A binder for this site has to cover a stretch of β-strands where greasy valines and a flat tyrosine ring lie among polar and charged side chains. Covering the nonpolar groups is generally favorable, but a polar group stripped of water needs a new partner. The target is a bacterial N-acetyltransferase domain-containing protein, and the binder is a 90-residue minibinder.

Target sequence: MEHAIAHQTDKSRYVLTVDGTEAGACYYVDAGDTREFNHTVIKDAFRGQGLSAPLIKAALDDARGVGKQVIASCSAVAHFIEKNPEYRDLLRPEGI

Starting binder: GEEEEDDDDDLGGFEDIEGAAEEEDEEFYLTDLAIRLYKKAIRFKAAGNIRNLRRVKRYFIRYRDKASRNGFYDLAQLLQRYIRRVERAQ

This is the structural model for those sequences.
Amino acid sequence: MEHAIAHQTDKSRYVLTVDGTEAGACYYVDAGDTREFNHTVIKDAFRGQGLSAPLIKAALDDARGVGKQVIASCSAVAHFIEKNPEYRDLLRPEGI
Amino acid sequence: GEEEEDDDDDLGGFEDIEGAAEEEDEEFYLTDLAIRLYKKAIRFKAAGNIRNLRRVKRYFIRYRDKASRNGFYDLAQLLQRYIRRVERAQ
Repeated sequence: MEHAIAHQTDKSRYVLTVDGTEAGACYYVDAGDTREFNHTVIKDAFRGQGLSAPLIKAALDDARGVGKQVIASCSAVAHFIEKNPEYRDLLRPEGI
Repeated sequence: GEEEEDDDDDLGGFEDIEGAAEEEDEEFYLTDLAIRLYKKAIRFKAAGNIRNLRRVKRYFIRYRDKASRNGFYDLAQLLQRYIRRVERAQ
């Protein structure tokens, strides 16, 4: 019911908690102005509840707010952007 | 400076995963190690530090094998990508 998203900069991840229990995380690696989202985990007990969407949304909203370009190397983030095209403008431009 | 803390000191604490991974959320622990180690690999690549890139590759292999043994297959795939990236940087 109640979930929260926290950005743990020292661990390069956004953590999802559900009623105070860690339920998942979205990890990244920064390089300059680029944030590469490379691994998303939802714990088995919390799967099938659509919880990756609010986690990834919070991560992308934060990346926009701090001016990062995004590389979506994990499939969960890439899929989210396909379904939510308003986030496409964050993707690092191809063609350099 | 008096700081001879080169790249070898930055890798302290990554070698003891076989006995130290007793935490309840082992996948999160191992993922955290992988990400922290990859951030160091980026710095080693930028510095041309091939010696430490080879050490990092060995740690990624150990972490990948541990992830696979524990059924963390998405994490093992991440680690395999890191292995390939480090190999290309050498």

All structures and binding outcomes here are computed predictions, with no measured affinities behind them.

At the start, the binder's first helix runs across the target's Lys43, Val41, Tyr27, Val29 and Ser12, while its third helix meets the target's His39, Asn38 and Glu36. Each candidate is made from the incumbent, the best design so far, and compared with it. Changes always refer to the binder.

## Candidate 1: E27F

E27F is predicted to destabilize the complex severely. The binder's Glu27 rests against the target's Val41, which might seem to invite a hydrophobic replacement. With phenylalanine, however, no reliable binding pose emerges. The ring may be too bulky, or the polar tip of glutamate may be needed.

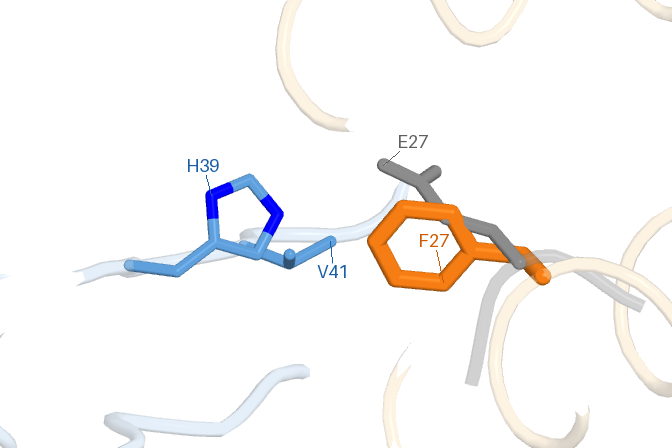
E27F is overlaid on the earlier design's pose, with the old side chain in gray, the new one in orange and the target's His39 and Val41 in blue. Only one of the repeated predictions is pictured each time, with dashes for its possible hydrogen bonds; the text follows the consensus of the predictions, so the two can differ.

## Candidate 2: D25Q + L75V

With D25Q + L75V, the modelled interaction gets weaker. Glutamine lacks the charge that pairs the binder's Asp25 with the target's Lys43, and valine has less reach than Leu75, which lies against the target's His39. The pose is uncertain, and either change could be responsible.

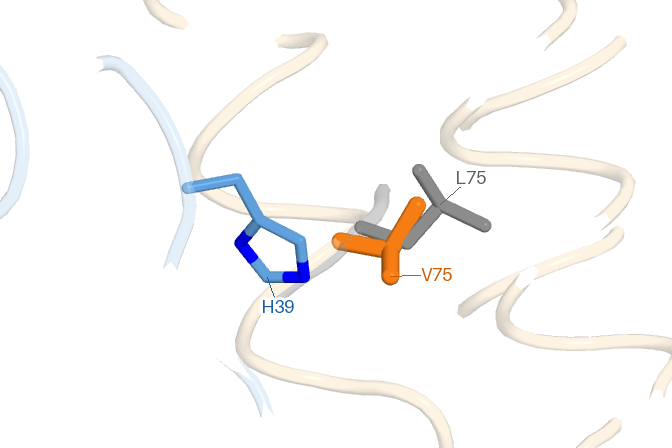
L75V is shown beside the target's His39.

## Candidate 3: F28K

F28K is expected to hurt badly. The binder's Phe28 covers the target's Gly24, Ala25, Val41 and Lys43. No dependable pose remains to inspect, but lysine would bring a positive charge onto a largely nonpolar patch, next to another lysine, which is a plausible cause.

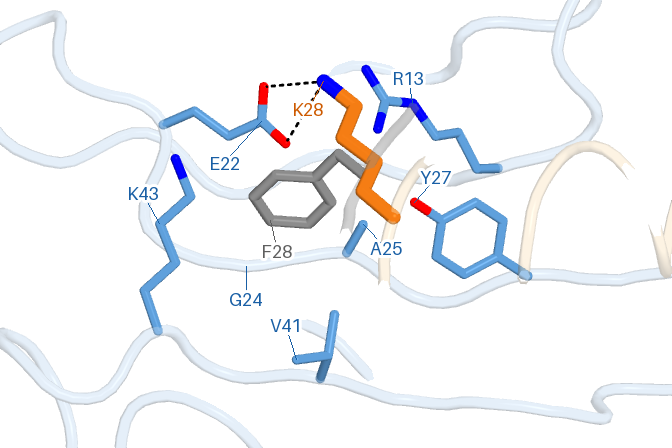
F28K is shown among target residues including Gly24, Ala25, Val41 and Lys43.

## Candidate 4: D25N + E27Q

The pair D25N + E27Q is predicted to be deleterious. These amides roughly keep the shapes of the binder's acids, which touch the target's Lys43 and Val41, but remove their charges. The binder can no longer be placed with confidence, suggesting that shape alone is insufficient at one or both positions.

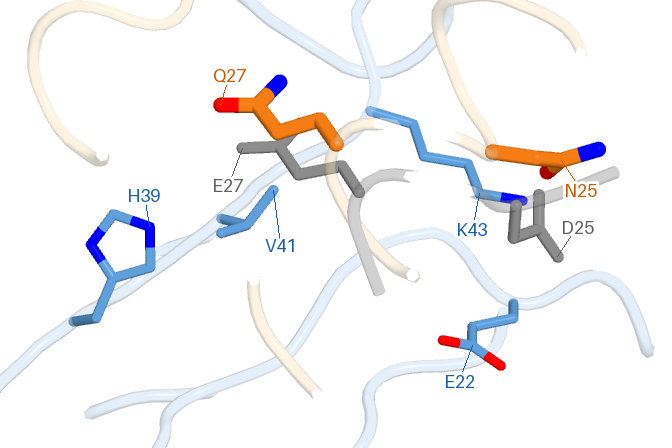
E27Q and D25N appear with the target's Glu22, His39, Val41 and Lys43.

## Candidate 5: E22G + F28M

The modelled interaction gets much stronger with E22G + F28M. The binder's Met28 keeps contact with the target's Gly24, Val41 and Lys43, and trades Ala25 for the target's Glu22. A flexible nonpolar chain may fit this patch better than a rigid ring.

The binder's loop position 22 has no lasting target contact before or after, though glycine could contribute through flexibility or reduced charge. The gain comes even as the binder's Asp25 loses its salt bridge to the target's Lys43. Both changes enter the new incumbent.

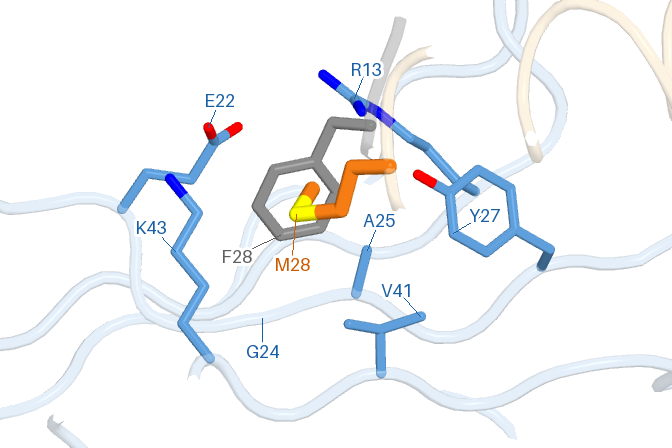
F28M is shown among target residues including Glu22, Gly24, Val41 and Lys43.

## Candidate 6: Y38W + K39Q + R81T

Y38W + K39Q + R81T is predicted to be strongly deleterious. The binder's Trp38 still lies against the target's Val29, but Gln39 only grazes the target's Ser12, to which lysine forms a hydrogen bond. Thr81 gives up arginine's light contact with the target's Asn38 and Ser73. Shortening the basic side chains may be costly, although the larger ring could also contribute.

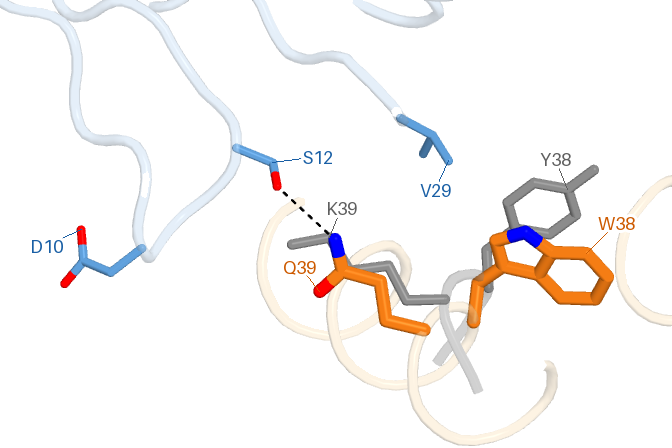
K39Q and Y38W are drawn with the target's Asp10, Ser12 and Val29.

## Candidate 7: I35S + K39N + K45W

Together, I35S + K39N + K45W are expected to hurt. The binder's Ile35 spans the target's Tyr27 and Val29, whereas serine reaches only Tyr27, which the binder's Asp32 now also leans on. Asn39 preserves the hydrogen bond to the target's Ser12, and position 45 stays off the interface. Reduced nonpolar coverage at position 35 is a reasonable suspect.

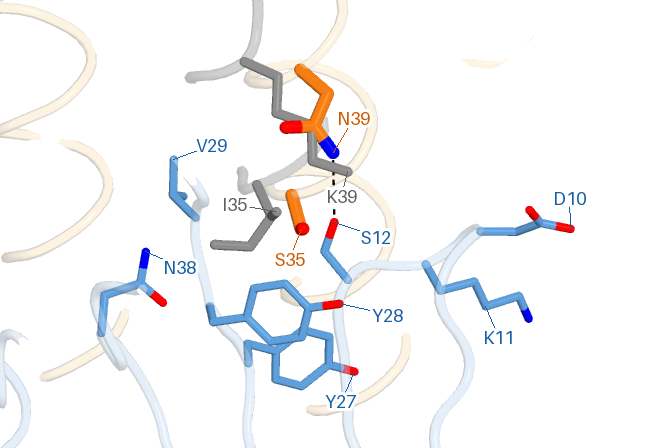
I35S and K39N appear with target residues including Ser12, Tyr27 and Val29.

## Candidate 8: K39R

K39R is predicted to destabilize the complex greatly. The binder's Arg39 hydrogen-bonds to the backbone of the target's Asp10, abandoning lysine's bond to Ser12. Elsewhere, the binder's Glu24 comes close to the target's Asp44, a like charge. Losing Ser12 may matter, though these contacts do not fully explain so large an effect.

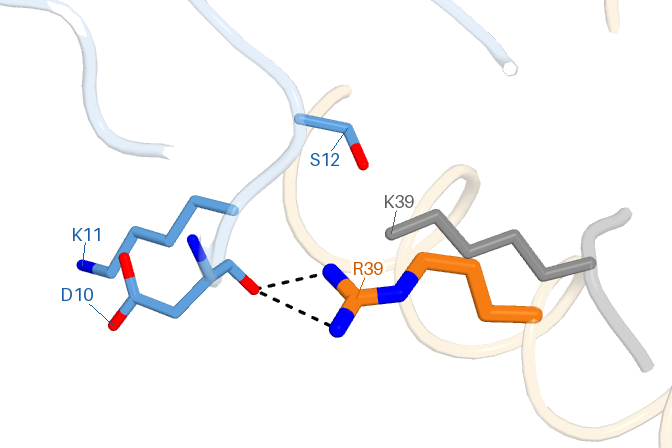
K39R is shown with the target's Asp10, Lys11 and Ser12.

## Candidate 9: D32N + K39A + R85Y

With D32N + K39A + R85Y, the modelled interaction gets far weaker and the pose becomes unreliable. The binder's Asp32 only brushes the target's Lys11 and Tyr27. The other changes remove clearer interactions: alanine cannot replace Lys39's hydrogen bond to the target's Ser12, and tyrosine cannot replace Arg85's salt bridge to the target's Glu36.

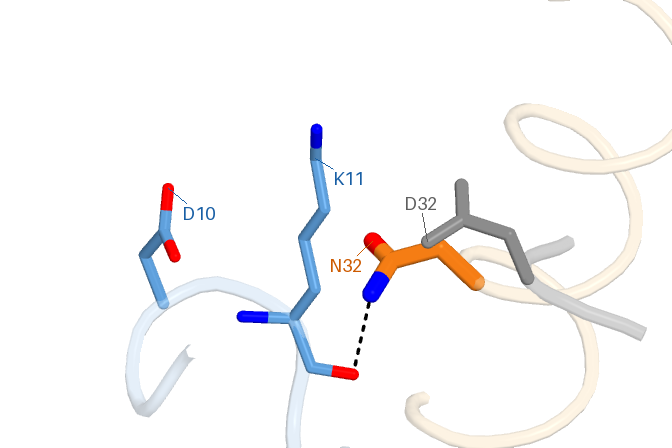
D32N is drawn near the target's Asp10 and Lys11.

## Candidate 10: K45E + L78P + R81L

K45E + L78P + R81L is expected to hurt severely. In the incumbent, Lys45 has no stable target contact, Leu78 lies against the target's Asn38, and Arg81 skims the target's Asn38 and Ser73. No trustworthy pose results. Proline lacks the backbone NH needed for helical hydrogen bonding, so distortion of the third helix is one likely explanation.

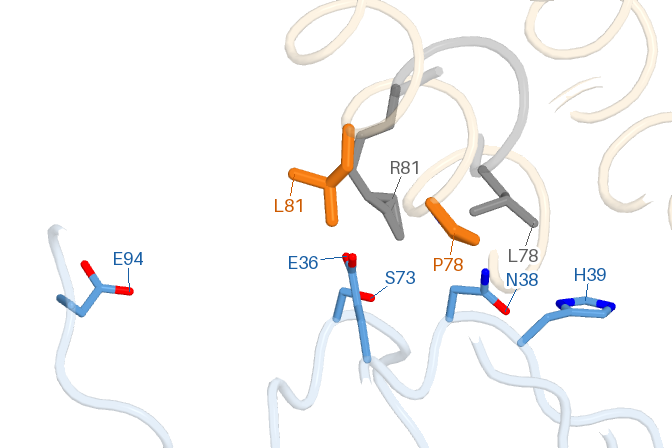
L78P and R81L appear with target residues including Asn38, His39 and Ser73.

## Candidate 11: E26M

E26M is predicted to be neutral, so the incumbent stays. Although position 26 lies between two interface residues in the binder's sequence, neither glutamate nor methionine holds a contact with the target. Neighbors on a helix point in different directions.

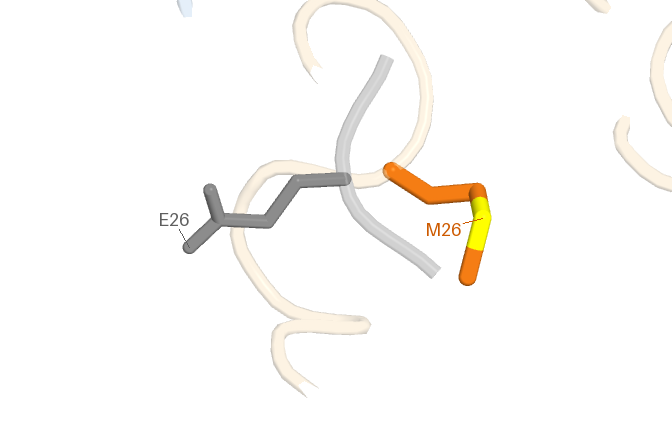
E26M is shown with no target residue close enough to draw.

## Candidate 12: Y38M + K39R + L78M

Y38M + K39R + L78M is predicted to stabilize the complex. The binder's Met38 maintains contact with the target's Val29, and Met78 reaches the target's His39 as well as Asn38. Arg39 now hydrogen-bonds to both the target's Ser12 and its Asp10 backbone. The binder's Asp25 regains its salt bridge to the target's Lys43, while Met28 leaves the target's Gly24.

Since K39R alone is predicted to hurt, its value appears to depend on its surroundings. The methionines may let arginine reach both partners, but their separate effects are unknown. All three changes are carried forward.

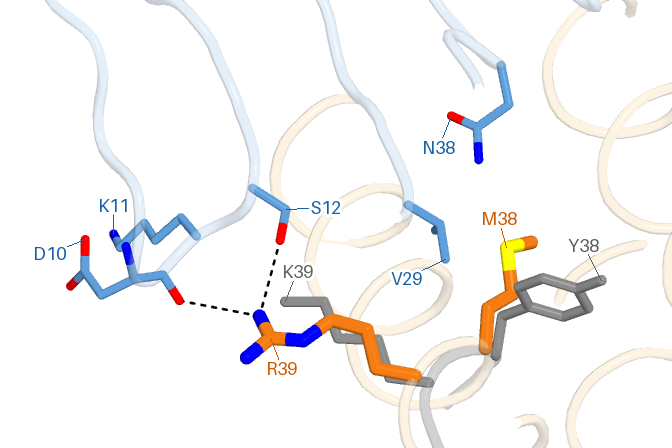
K39R and Y38M are drawn with target residues including Asp10, Ser12 and Val29.

## Candidate 13: D25W + D32W + L75Q

The modelled interaction gets much weaker with D25W + D32W + L75Q, and no convincing pose is found. Bulky rings replace the binder's Asp25, paired with the target's Lys43, and Asp32, which grazes the target's Lys11. A polar amide replaces the leucine against the target's His39. Crowding, lost charge and poorer packing are all possible causes.

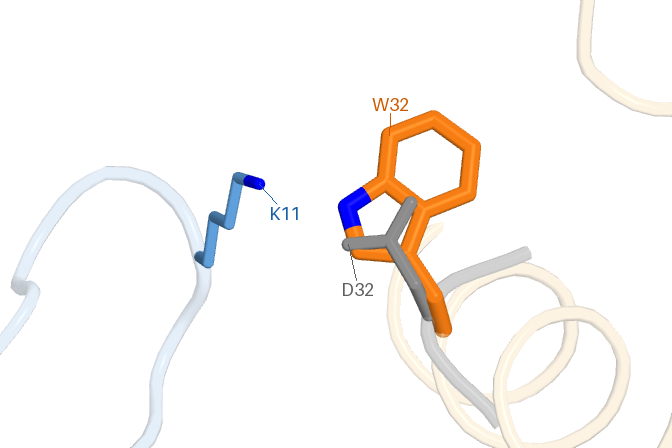
D32W is overlaid on the earlier design's pose near the target's Lys11.

## Candidate 14: E27P + R81S

E27P + R81S is predicted to be highly deleterious. In the incumbent, Glu27 hydrogen-bonds to the target's His39 and rests on Val41, while Arg81 lies against the target's Ser73. Neither replacement keeps a firm contact, and proline may also disturb the first helix. The binder's Met28 gains packing on the target's Gly24 and a backbone hydrogen bond to its Tyr27, apparently too little to compensate.

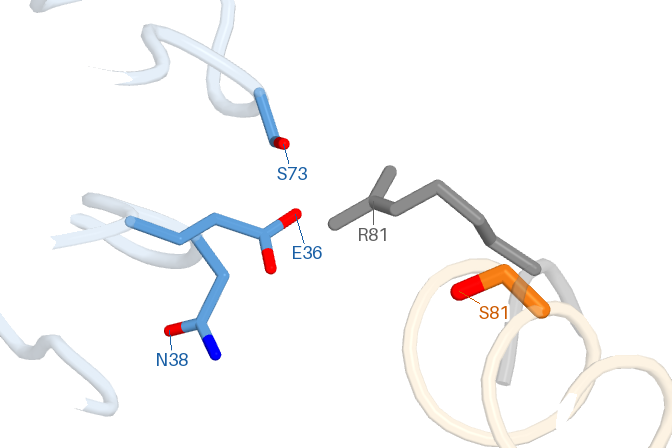
R81S is shown with the target's Glu36, Asn38 and Ser73.

## Candidate 15: Y82F

Y82F is expected to help, and it becomes the incumbent. The binder's Tyr82 hydrogen-bonds to the target's Glu36 and Asn38, whereas phenylalanine simply packs against Asn38. The binder's Met78 also loses touch with the target's His39.

The contacts alone do not explain the gain. One possibility is that the hydroxyl's bonds fail to repay the cost of removing it from water, so the bare ring suits this spot better.

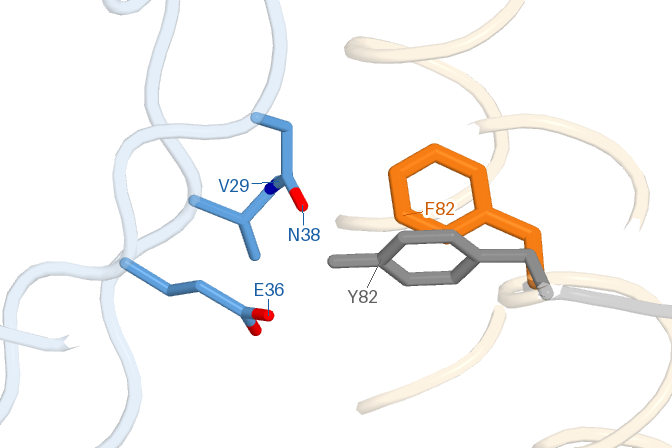
Y82F appears with the target's Val29, Glu36 and Asn38.

## Candidate 16: E26M + I50R

E26M + I50R leaves the modelled interaction essentially unchanged and is not kept. Neither the binder's position 26 nor position 50, in its second helix, engages the target before or after. This probably explains why such different side chains are tolerated.

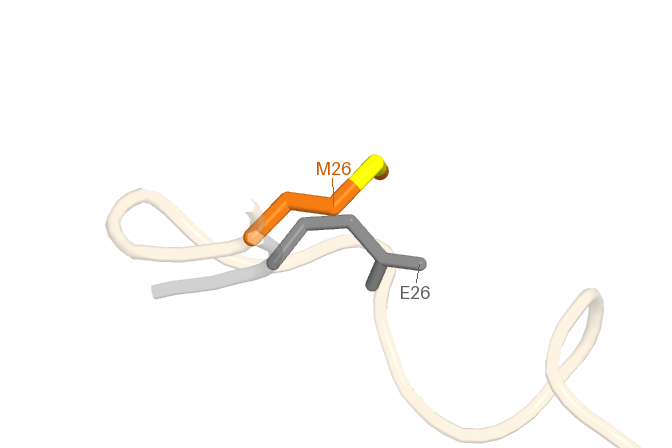
E26M is drawn without any target residue in range.

## Candidate 17: A20L + R51A

A20L + R51A is predicted to be neutral and is set aside. Position 20 lies in a binder loop and position 51 in the second helix. Neither has a persistent target contact in either form, so the added bulk and lost charge seem to have little to act on.

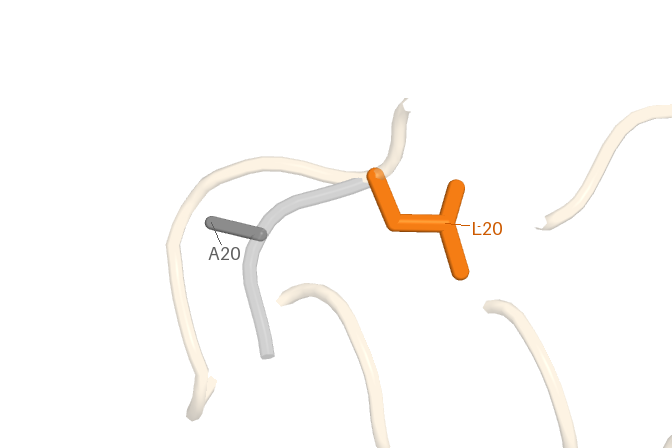
A20L is shown with no target residue nearby.

## Candidate 18: E27N + M78N + R85Q

E27N + M78N + R85Q is predicted to destabilize the complex sharply. Each new amide makes a hydrogen bond: the binder's Asn27 to the target's His39, Asn78 to the target's Asn38 backbone, and Gln85 to the target's Glu36. Yet position 27 leaves Val41, position 78 stops packing on Asn38, and the salt bridge at position 85 disappears.

The binder's Ile35 gains contact with the target's Asn38, but Met28 loses the target's Lys43 and Arg81 loses its bond to the Asn38 backbone. Hydrogen bonds appear to be poor substitutes here for packing and charge pairing.

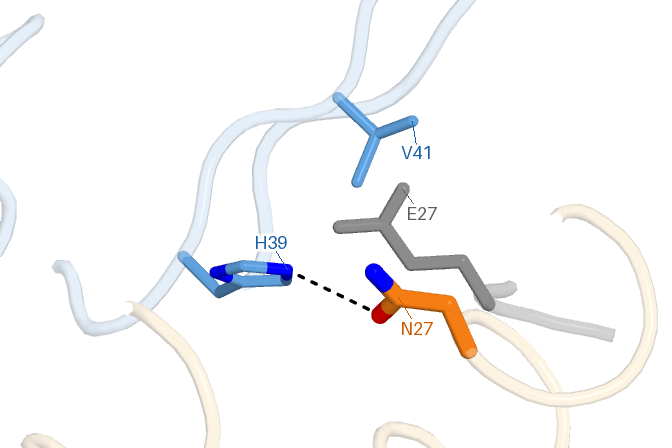
E27N is drawn beside the target's His39 and Val41.

## What this target wants

The best design is candidate 15, which carries E22G + F28M + Y38M + K39R + L78M + Y82F. It has a confidently modelled interface and is predicted to bind much more strongly than the start.

Final binder: GEEEEDDDDDLGGFEDIEGAAGEEDEEMYLTDLAIRLMRKAIRFKAAGNIRNLRRVKRYFIRYRDKASRNGFYDLAQMLQRFIRRVERAQ

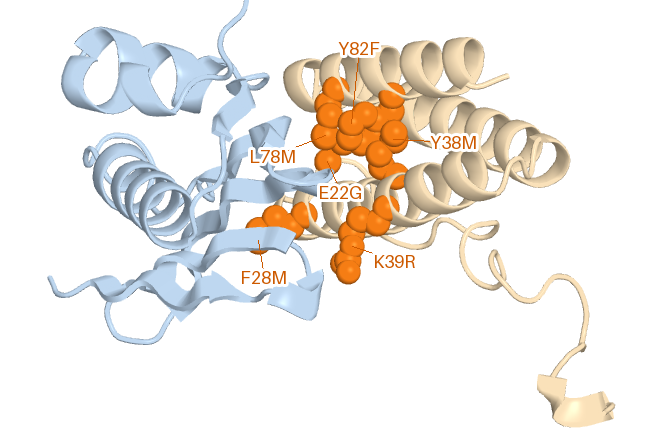
The whole final complex is shown with the target in pale blue, the binder in pale orange and the side chains that differ from the start as orange spheres.

The predictions favor a nonpolar stripe along the binder's first helix: Met28 on the target's Val41 and Lys43, Ile35 across its Tyr27 and Val29, and Met38 on Val29. The binder's Thr31, never varied, rests on the target's Tyr27 and His39. On the third helix, they favor Leu75 against the target's His39, with Met78 and a hydroxyl-free Phe82 against its Asn38.

Around this packing, the predictions favor polar side chains with the reach to meet specific partners. The binder's Glu27 serves the target's His39 and Val41, Arg81 its Asn38 backbone and Ser73, and Arg85 its Glu36. Asp25 pairs with the target's Lys43, though one improved design does without that bridge. Arg39 is favored only in the company of Met38 and Met78, where it reaches both Ser12 and the Asp10 backbone of the target. Many of these preferences rest on combined changes and remain tentative.

The predictions argue against lysine at the binder's position 28, replacing Glu27, putting proline in the contact helices, and trading packing or salt bridges for small polar groups. The changes tried at positions 20, 26, 50 and 51, which do not engage the target, offer no predicted gain.